Side-chain replacements in a minibinder against a Staphylococcus JAB domain-containing protein

The covered surface of the target, a JAB domain-containing protein from Staphylococcus, comprised two strands with exposed backbone edges, their flanking helices and a histidine-bearing loop. The binder had 69 residues. All structures and binding effects described here were computed, not measured.

Target sequence: MKEINIVSLQMIKTDTLSYLKNRISNPEDAAEIMRSFIGNSDREHLILICMNSKNEPTHIQTLSIGSINQTVIHPREIFKTAILSNANSIMLGHNHPSGHHTFSRRYQNNSENKRD

Starting binder: MRIRLFDFDGRFRVYVEYDEDNGNVIVVFEDEDGSDRIEIIFPEEMVEDVEYWYDEDDGRWFADVEFRR

The two are predicted to dock like this:
Amino acid sequence: MKEINIVSLQMIKTDTLSYLKNRISNPEDAAEIMRSFIGNSDREHLILICMNSKNEPTHIQTLSIGSINQTVIHPREIFKTAILSNANSIMLGHNHPSGHHTFSRRYQNNSENKRD
Amino acid sequence: MRIRLFDFDGRFRVYVEYDEDNGNVIVVFEDEDGSDRIEIIFPEEMVEDVEYWYDEDDGRWFADVEFRR
Repeated sequence: MKEINIVSLQMIKTDTLSYLKNRISNPEDAAEIMRSFIGNSDREHLILICMNSKNEPTHIQTLSIGSINQTVIHPREIFKTAILSNANSIMLGHNHPSGHHTFSRRYQNNSENKRD
Repeated sequence: MRIRLFDFDGRFRVYVEYDEDNGNVIVVFEDEDGSDRIEIIFPEEMVEDVEYWYDEDDGRWFADVEFRR
């Protein structure tokens, strides 16, 4: 006898985040939301924001917490949230912990980017 | 559907590599000395278009990935 599973899917709201603007008009708007979301965490985060067709953020999620040294992220994790939230577009942001900026090296590309 | 990827503190470079042997498009986040690296891997058949650039006004690298229906 073979069985077929009968299932349903739902997204569980765990908290809410207050945001002063109603739309993301530029990348800094998204960065402000992500910084507000992670707060004073001393860990690296990979943050996903789902947006509707009006560029309004509707859902935010952490995909990864901790050291993200040489980490591979598969798109199925991104698409699960995007599909369930009915997202029109997504922003995926990474942060480096503020309390560990002792490695304050410049990004390396003097040879790739001309100094002007 | 479109995804925009960036490092929101502007510390990591974001760019795209093509893995033709496995048929993948890879969005890479990489710090200045290459010691920290994050790869987000998309099968190329899922991807309609991809680009990456540095925005001098904003001071960050971005990648955009447009997915097929």

Binder strand 1 formed backbone hydrogen bonds with target Ile90, Leu92 and His94, while strand 4 paired with target Gln70, Thr71 and Ile73. Each binder mutant was made from the running best, initially this design, and ranked against it.

1. Phe42Trp ranked about the same and was not kept. Both rings at this strand 4 position rested against target Pro75. The larger one found no new partner, while the pose shifted and backbone bonds to target Thr71 and Ile73 were lost.

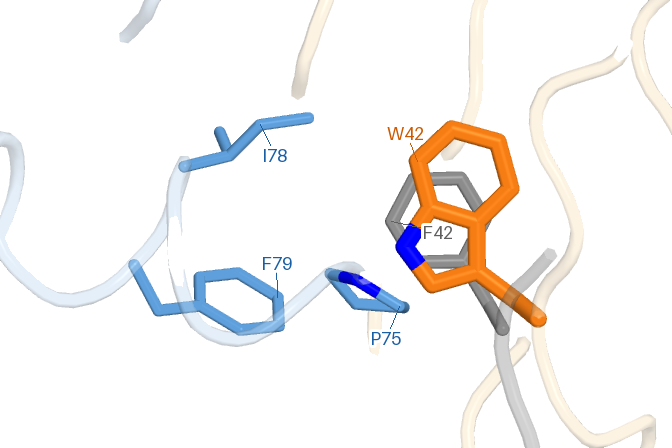
Phe42Trp, with the old side chain gray, the new one orange, and target Pro75, Ile78 and Phe79 blue. Only one of the repeated predictions is pictured each time, with dashes for its possible hydrogen bonds; the discussion ignores those that don't recur across predictions.

2. Glu39Leu ranked better and became the running best. Leucine preserved this strand 4 position's backbone bonds to target Thr71 and Ile73 and added packing against target Gln70 and Val72. A nonpolar side chain is a natural neighbor for valine, but these contacts did not establish the cause of the gain.

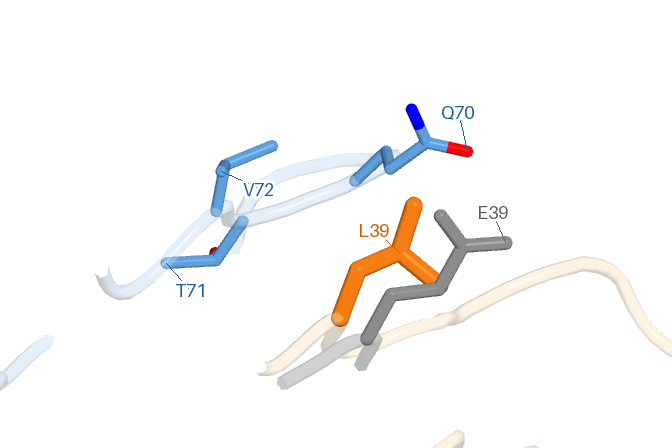
Glu39Leu beside target Gln70, Thr71 and Val72.

3. The mutant combining Phe6Ile and Arg37Met ranked worse. Binder Phe6, in strand 1, had lain against target Ala30, Met34 and Met91, and binder Arg37, in strand 4, had made backbone bonds to target Asn69 and Thr71. The mutant could not be placed reliably, leaving its contacts unknown.

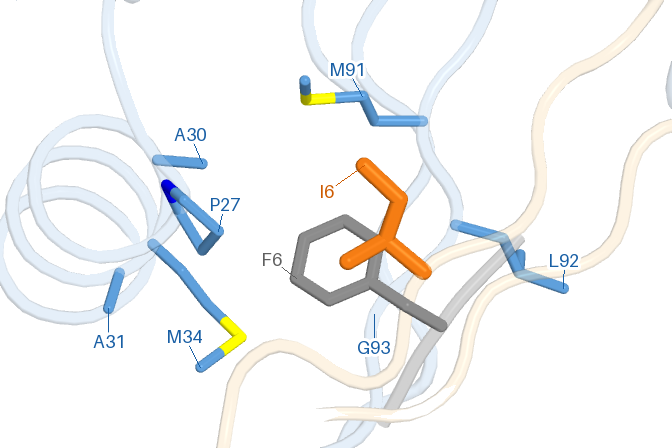
Phe6Ile with target Ala30, Met34 and Met91.

4. Phe8Ile ranked far better and was carried forward. Like phenylalanine, isoleucine in this loop touched target Ala31, Met34, Arg35 and Gly93 through Asn95, with the same hydrogen bonds. Binder Phe6 newly reached target Ala31. The smaller, branched side chain may have fitted more easily between helix and strand, though such similar contacts hardly explained so large a gain.

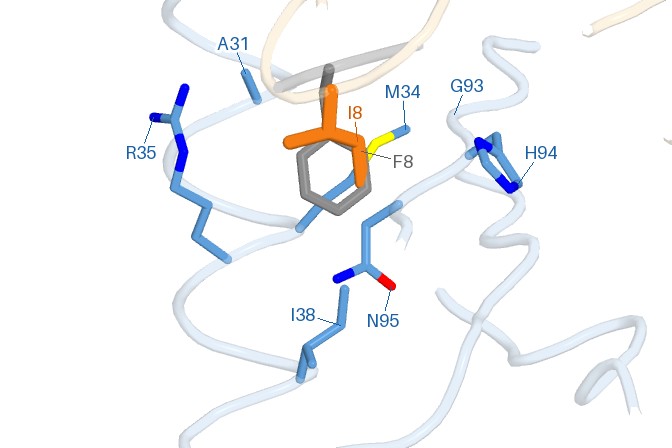
Phe8Ile among target Ala31, Met34, Arg35 and His94.

5. With Leu39Ile and Phe62Trp, the design ranked worse. Binder Ile39 kept target Val72 but lost Gln70, while the ring at binder position 62, in strand 6, stayed on target Pro27. Hydrogen bonds from the binder backbone to target Arg35 and Ile73 disappeared elsewhere. Neither replacement could be blamed separately.

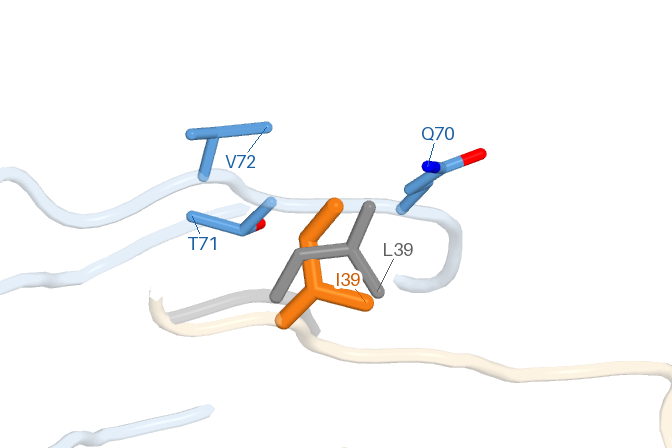
Leu39Ile near target Gln70, Thr71 and Val72.

6. Arg60Met ranked worse. The strand 6 arginine had formed a salt bridge with target Glu28, whereas methionine made no lasting contact. That bridge apparently outweighed any repulsion from the nearby target Arg35.

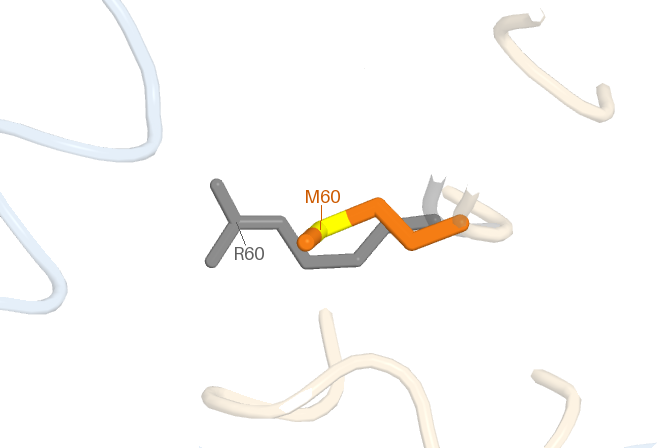
Arg60Met, with the old binder overlaid on the new pose and no target residue near enough to draw.

7. Together, Phe6Met and Leu39Asn ranked worse. Binder Met6 kept its backbone bonds and gained target Ala30, but no longer packed against target Leu92 and Gly93. Binder Asn39 retained only the backbone bond to target Thr71. Either loss could have contributed.

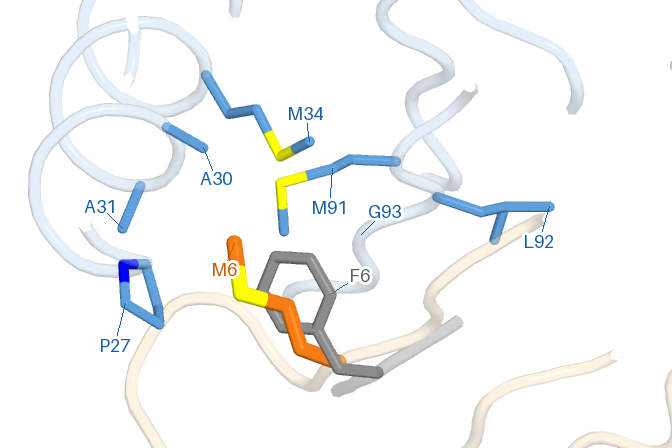
Phe6Met among target Ala30, Ala31, Met34 and Met91.

8. Phe29Lys ranked far worse. The strand 3 phenylalanine had leaned on target His94; lysine also reached target His96 and formed a salt bridge with target Glu44. However, the pose moved, breaking the hydrogen bond from binder Asp7 to target His94 and the bridge from binder Asp9 to target Arg35. Accommodating a charge here probably disturbed the wider interface.

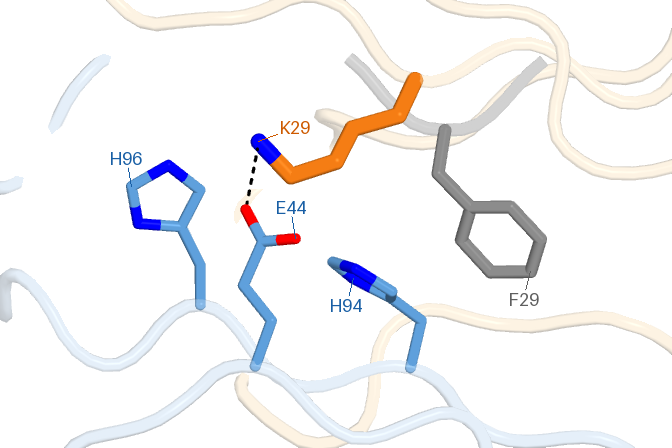
Phe29Lys with target Glu44, His94 and His96, the old binder overlaid on the new pose.

9. Leu5Phe with Phe12Trp ranked better, and both entered the running best. Binder position 5, in strand 1, still met target Leu92, and loop position 12 still met target His94 and His96. Larger aromatic surfaces may have covered these partners more fully, offsetting a lost backbone bond to target Ile73, but the two contributions were not separated.

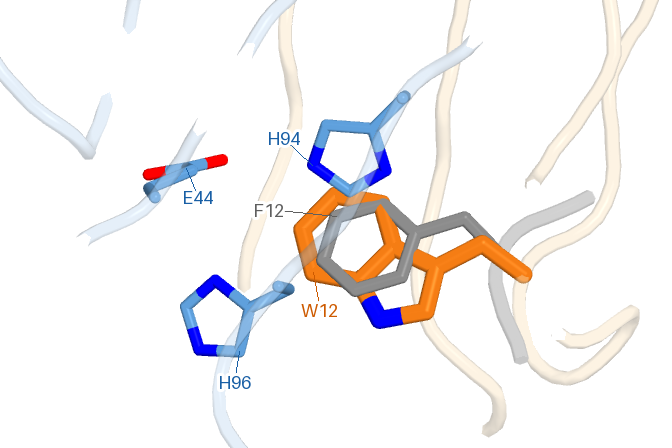
Phe12Trp beside target Glu44, His94 and His96.

10. Asp36Glu left the ranking essentially unchanged and was not retained. The loop aspartate had only grazed target Ile68. The longer glutamate packed against it and hydrogen-bonded to target His96, without evident benefit.

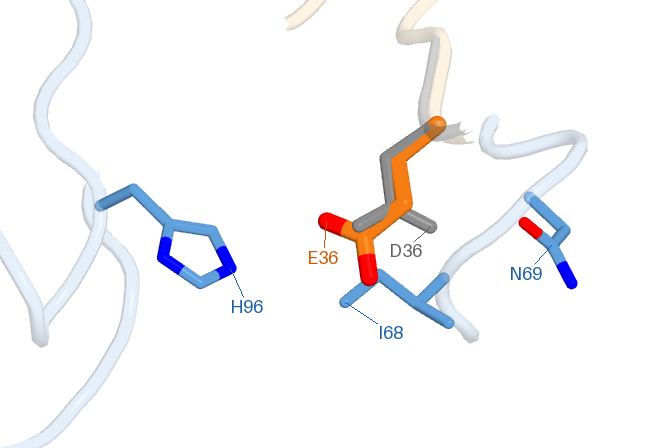
Asp36Glu near target Ile68, Asn69 and His96, with the old binder overlaid.

11. The Phe29Thr and Ile40Ala mutant ranked worse. Binder Phe29 had covered target Leu46, Leu92 and His94, and binder Ile40, in strand 4, had met target Ile73 and Leu92. Both smaller residues scarcely reached the target, suggesting that this largely hydrophobic patch needed bulk at one or both positions.

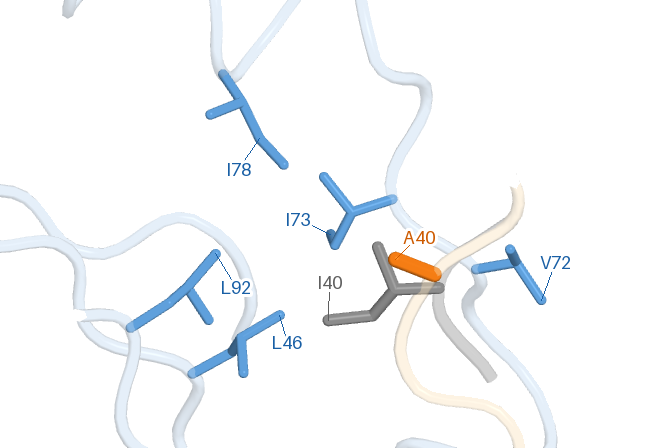
Ile40Ala with target Val72, Ile73 and Leu92.

12. Asn24Glu ranked level with the running best and was set aside. Neither side chain at this strand 3 position contacted the target consistently, so the added charge presumably had little to act on.

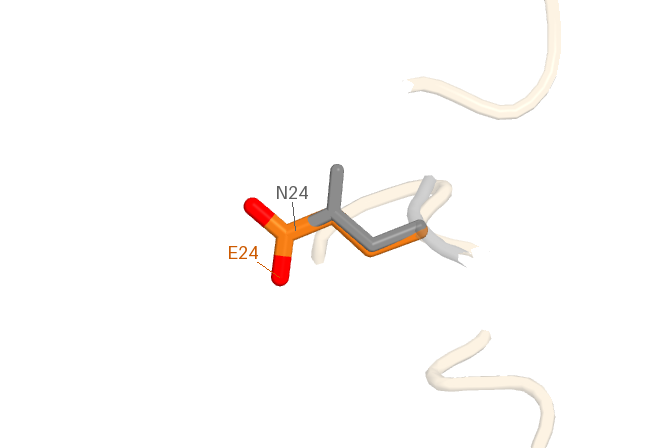
Asn24Glu, with the old binder overlaid and no target residue within drawing range.

13. Ile38Ser ranked worse. This strand 4 position exchanged packing against target His94 for contact with target Ile68 and a hydrogen bond to target Glu44. The small polar group apparently could not compensate for removing nonpolar cover from the histidine.

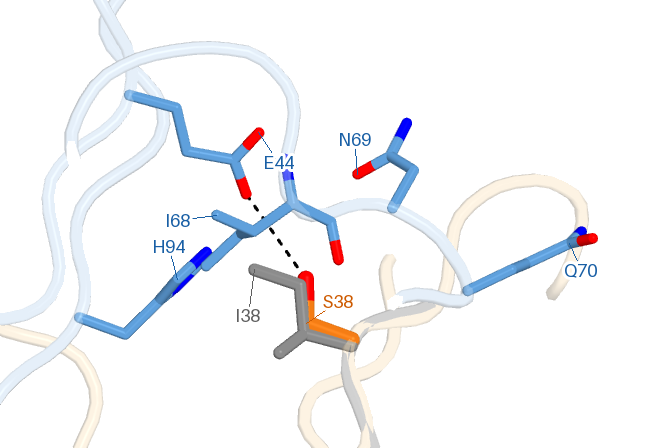
Ile38Ser near target Glu44, Ile68 and His94, with the old binder overlaid.

14. Combining Ile8Leu and Trp12Leu gave a mutant that ranked worse. Binder Leu8 kept its hydrogen bonds but stopped packing against target Arg35, while binder Leu12 still touched target His94 and His96. Altered branching, the missing ring or both may have been responsible.

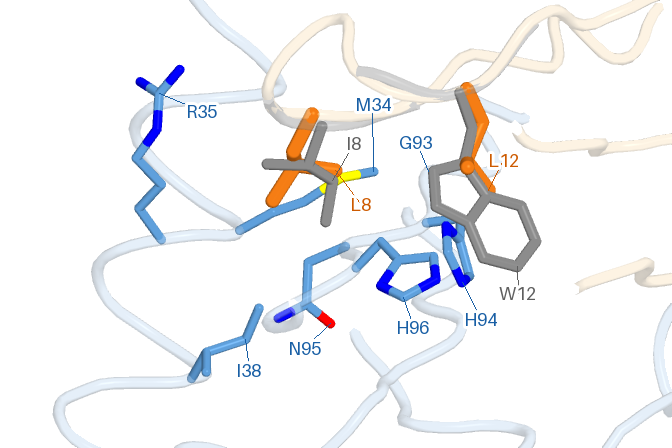
Ile8Leu and Trp12Leu with target Arg35, His94 and His96, the old binder overlaid.

15. Trp12Lys with Arg60Asp ranked far worse. Binder Lys12 kept target His94 but lost His96, and binder Asp60 gave up the salt bridge to target Glu28 without finding another partner. The latter loss echoed Arg60Met, although each replacement's share was unknown.

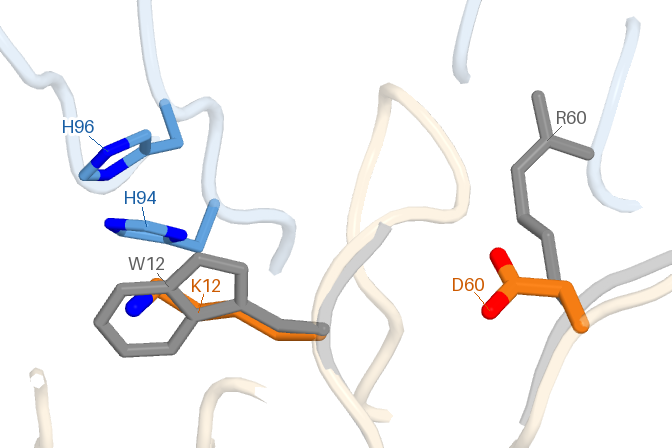
Trp12Lys and Arg60Asp with target His94 and His96, the old binder overlaid.

16. Leu39Asp ranked about the same, and leucine stayed. Aspartate lost the packing against target Gln70 and the backbone bond to target Thr71, which it merely brushed. The contacts did not explain this tolerance, which argued against a simple hydrophobic account of the Glu39Leu gain.

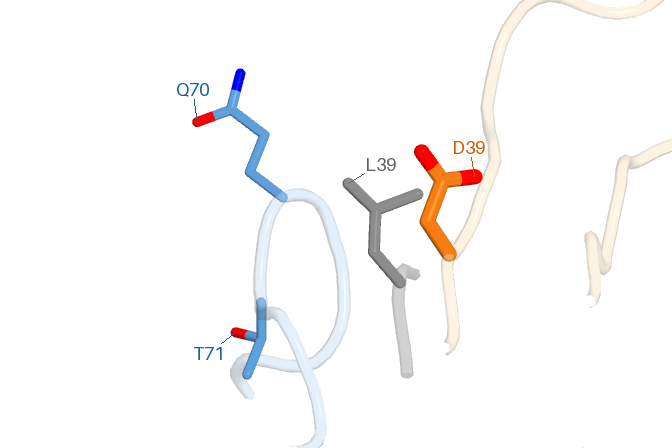
Leu39Asp beside target Gln70 and Thr71.

17. With Arg11Glu and Phe62Asn, the design ranked better, and both were kept. Binder loop position 11 lost its hydrogen bond to the backbone of target His96, and position 62 nearly withdrew from target Pro27. Meanwhile, binder Phe6 and Arg60 gained contact with that proline, and Phe6 also with target Ala30. Closer seating of these residues may have helped, but neither replacement was tested alone.

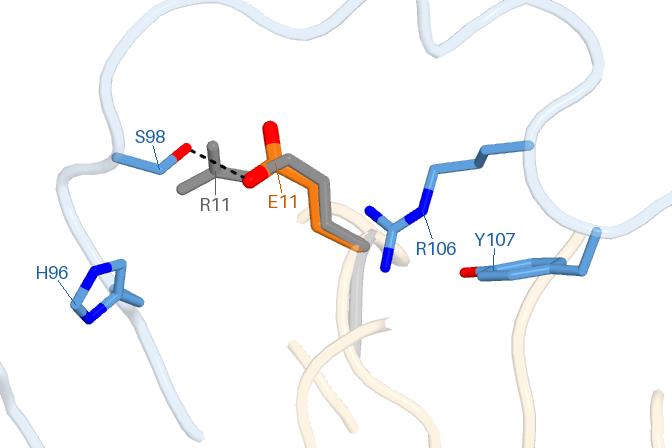
Arg11Glu near target His96 and Ser98.

18. Gly10Trp made no appreciable difference to the ranking and was not adopted. Where the loop glycine had lacked a stable contact, tryptophan reached target Glu28 and Arg35. Binder Arg60 lost target Pro27, perhaps cancelling any benefit.

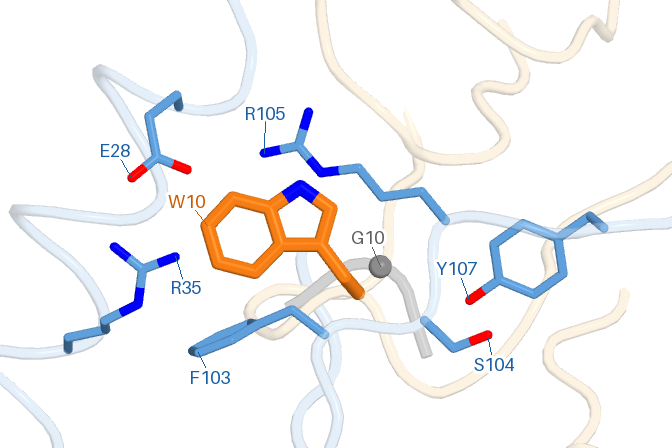
Gly10Trp beside target Glu28 and Arg35.

19. Trp12Leu paired with Ile40Val ranked worse. Binder Leu12 still met target His94 and His96, while binder Val40 kept target Ile73 but fell short of Leu92. Binder Phe29 also lost target Leu92. Thinner packing at either replaced position was a plausible cause.

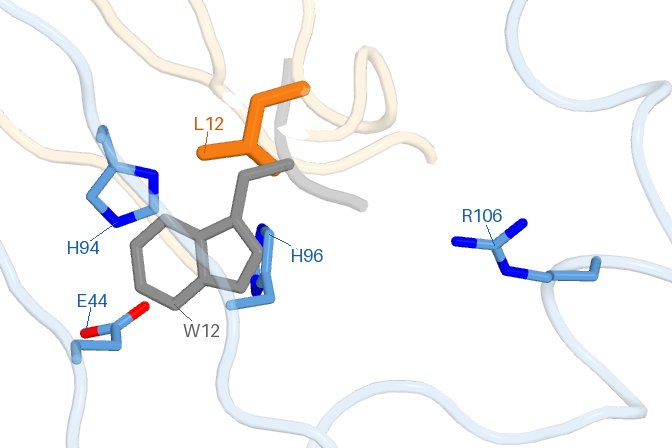
Trp12Leu with target Glu44, His94 and His96.

The overall best was mutant 17, carrying Leu5Phe, Phe8Ile, Arg11Glu, Phe12Trp, Glu39Leu and Phe62Asn. It ranked far better than the starting design, and its interface was predicted with confidence.

Final binder: MRIRFFDIDGEWRVYVEYDEDNGNVIVVFEDEDGSDRILIIFPEEMVEDVEYWYDEDDGRWNADVEFRR

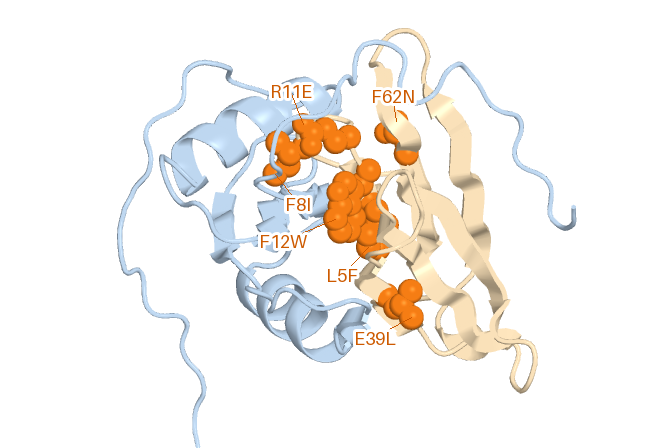
The final complex, with the target pale blue, the binder pale orange and side chains that differ from the start as orange spheres.

The predictions favored a binder that paired strands 1 and 4 with the target's strand edges and covered the surface around target Leu92 and His94 with nonpolar side chains. Single replacements supported isoleucine over phenylalanine at binder position 8, phenylalanine over lysine at 29, isoleucine over serine at 38, and an arginine at 60 within reach of target Glu28. Paired replacements suggested, less firmly, aromatic residues at binder positions 5, 6 and 12, isoleucine at 40, and Glu11 together with Asn62. Binder position 39 accepted leucine or aspartate, and larger side chains at 10, 24, 36 and 42 brought no gain. The changes to avoid, on these predictions, were shrinking or charging the side chains over target Leu92, His94 and His96, even in exchange for new polar contacts, and removing the salt bridge to target Glu28.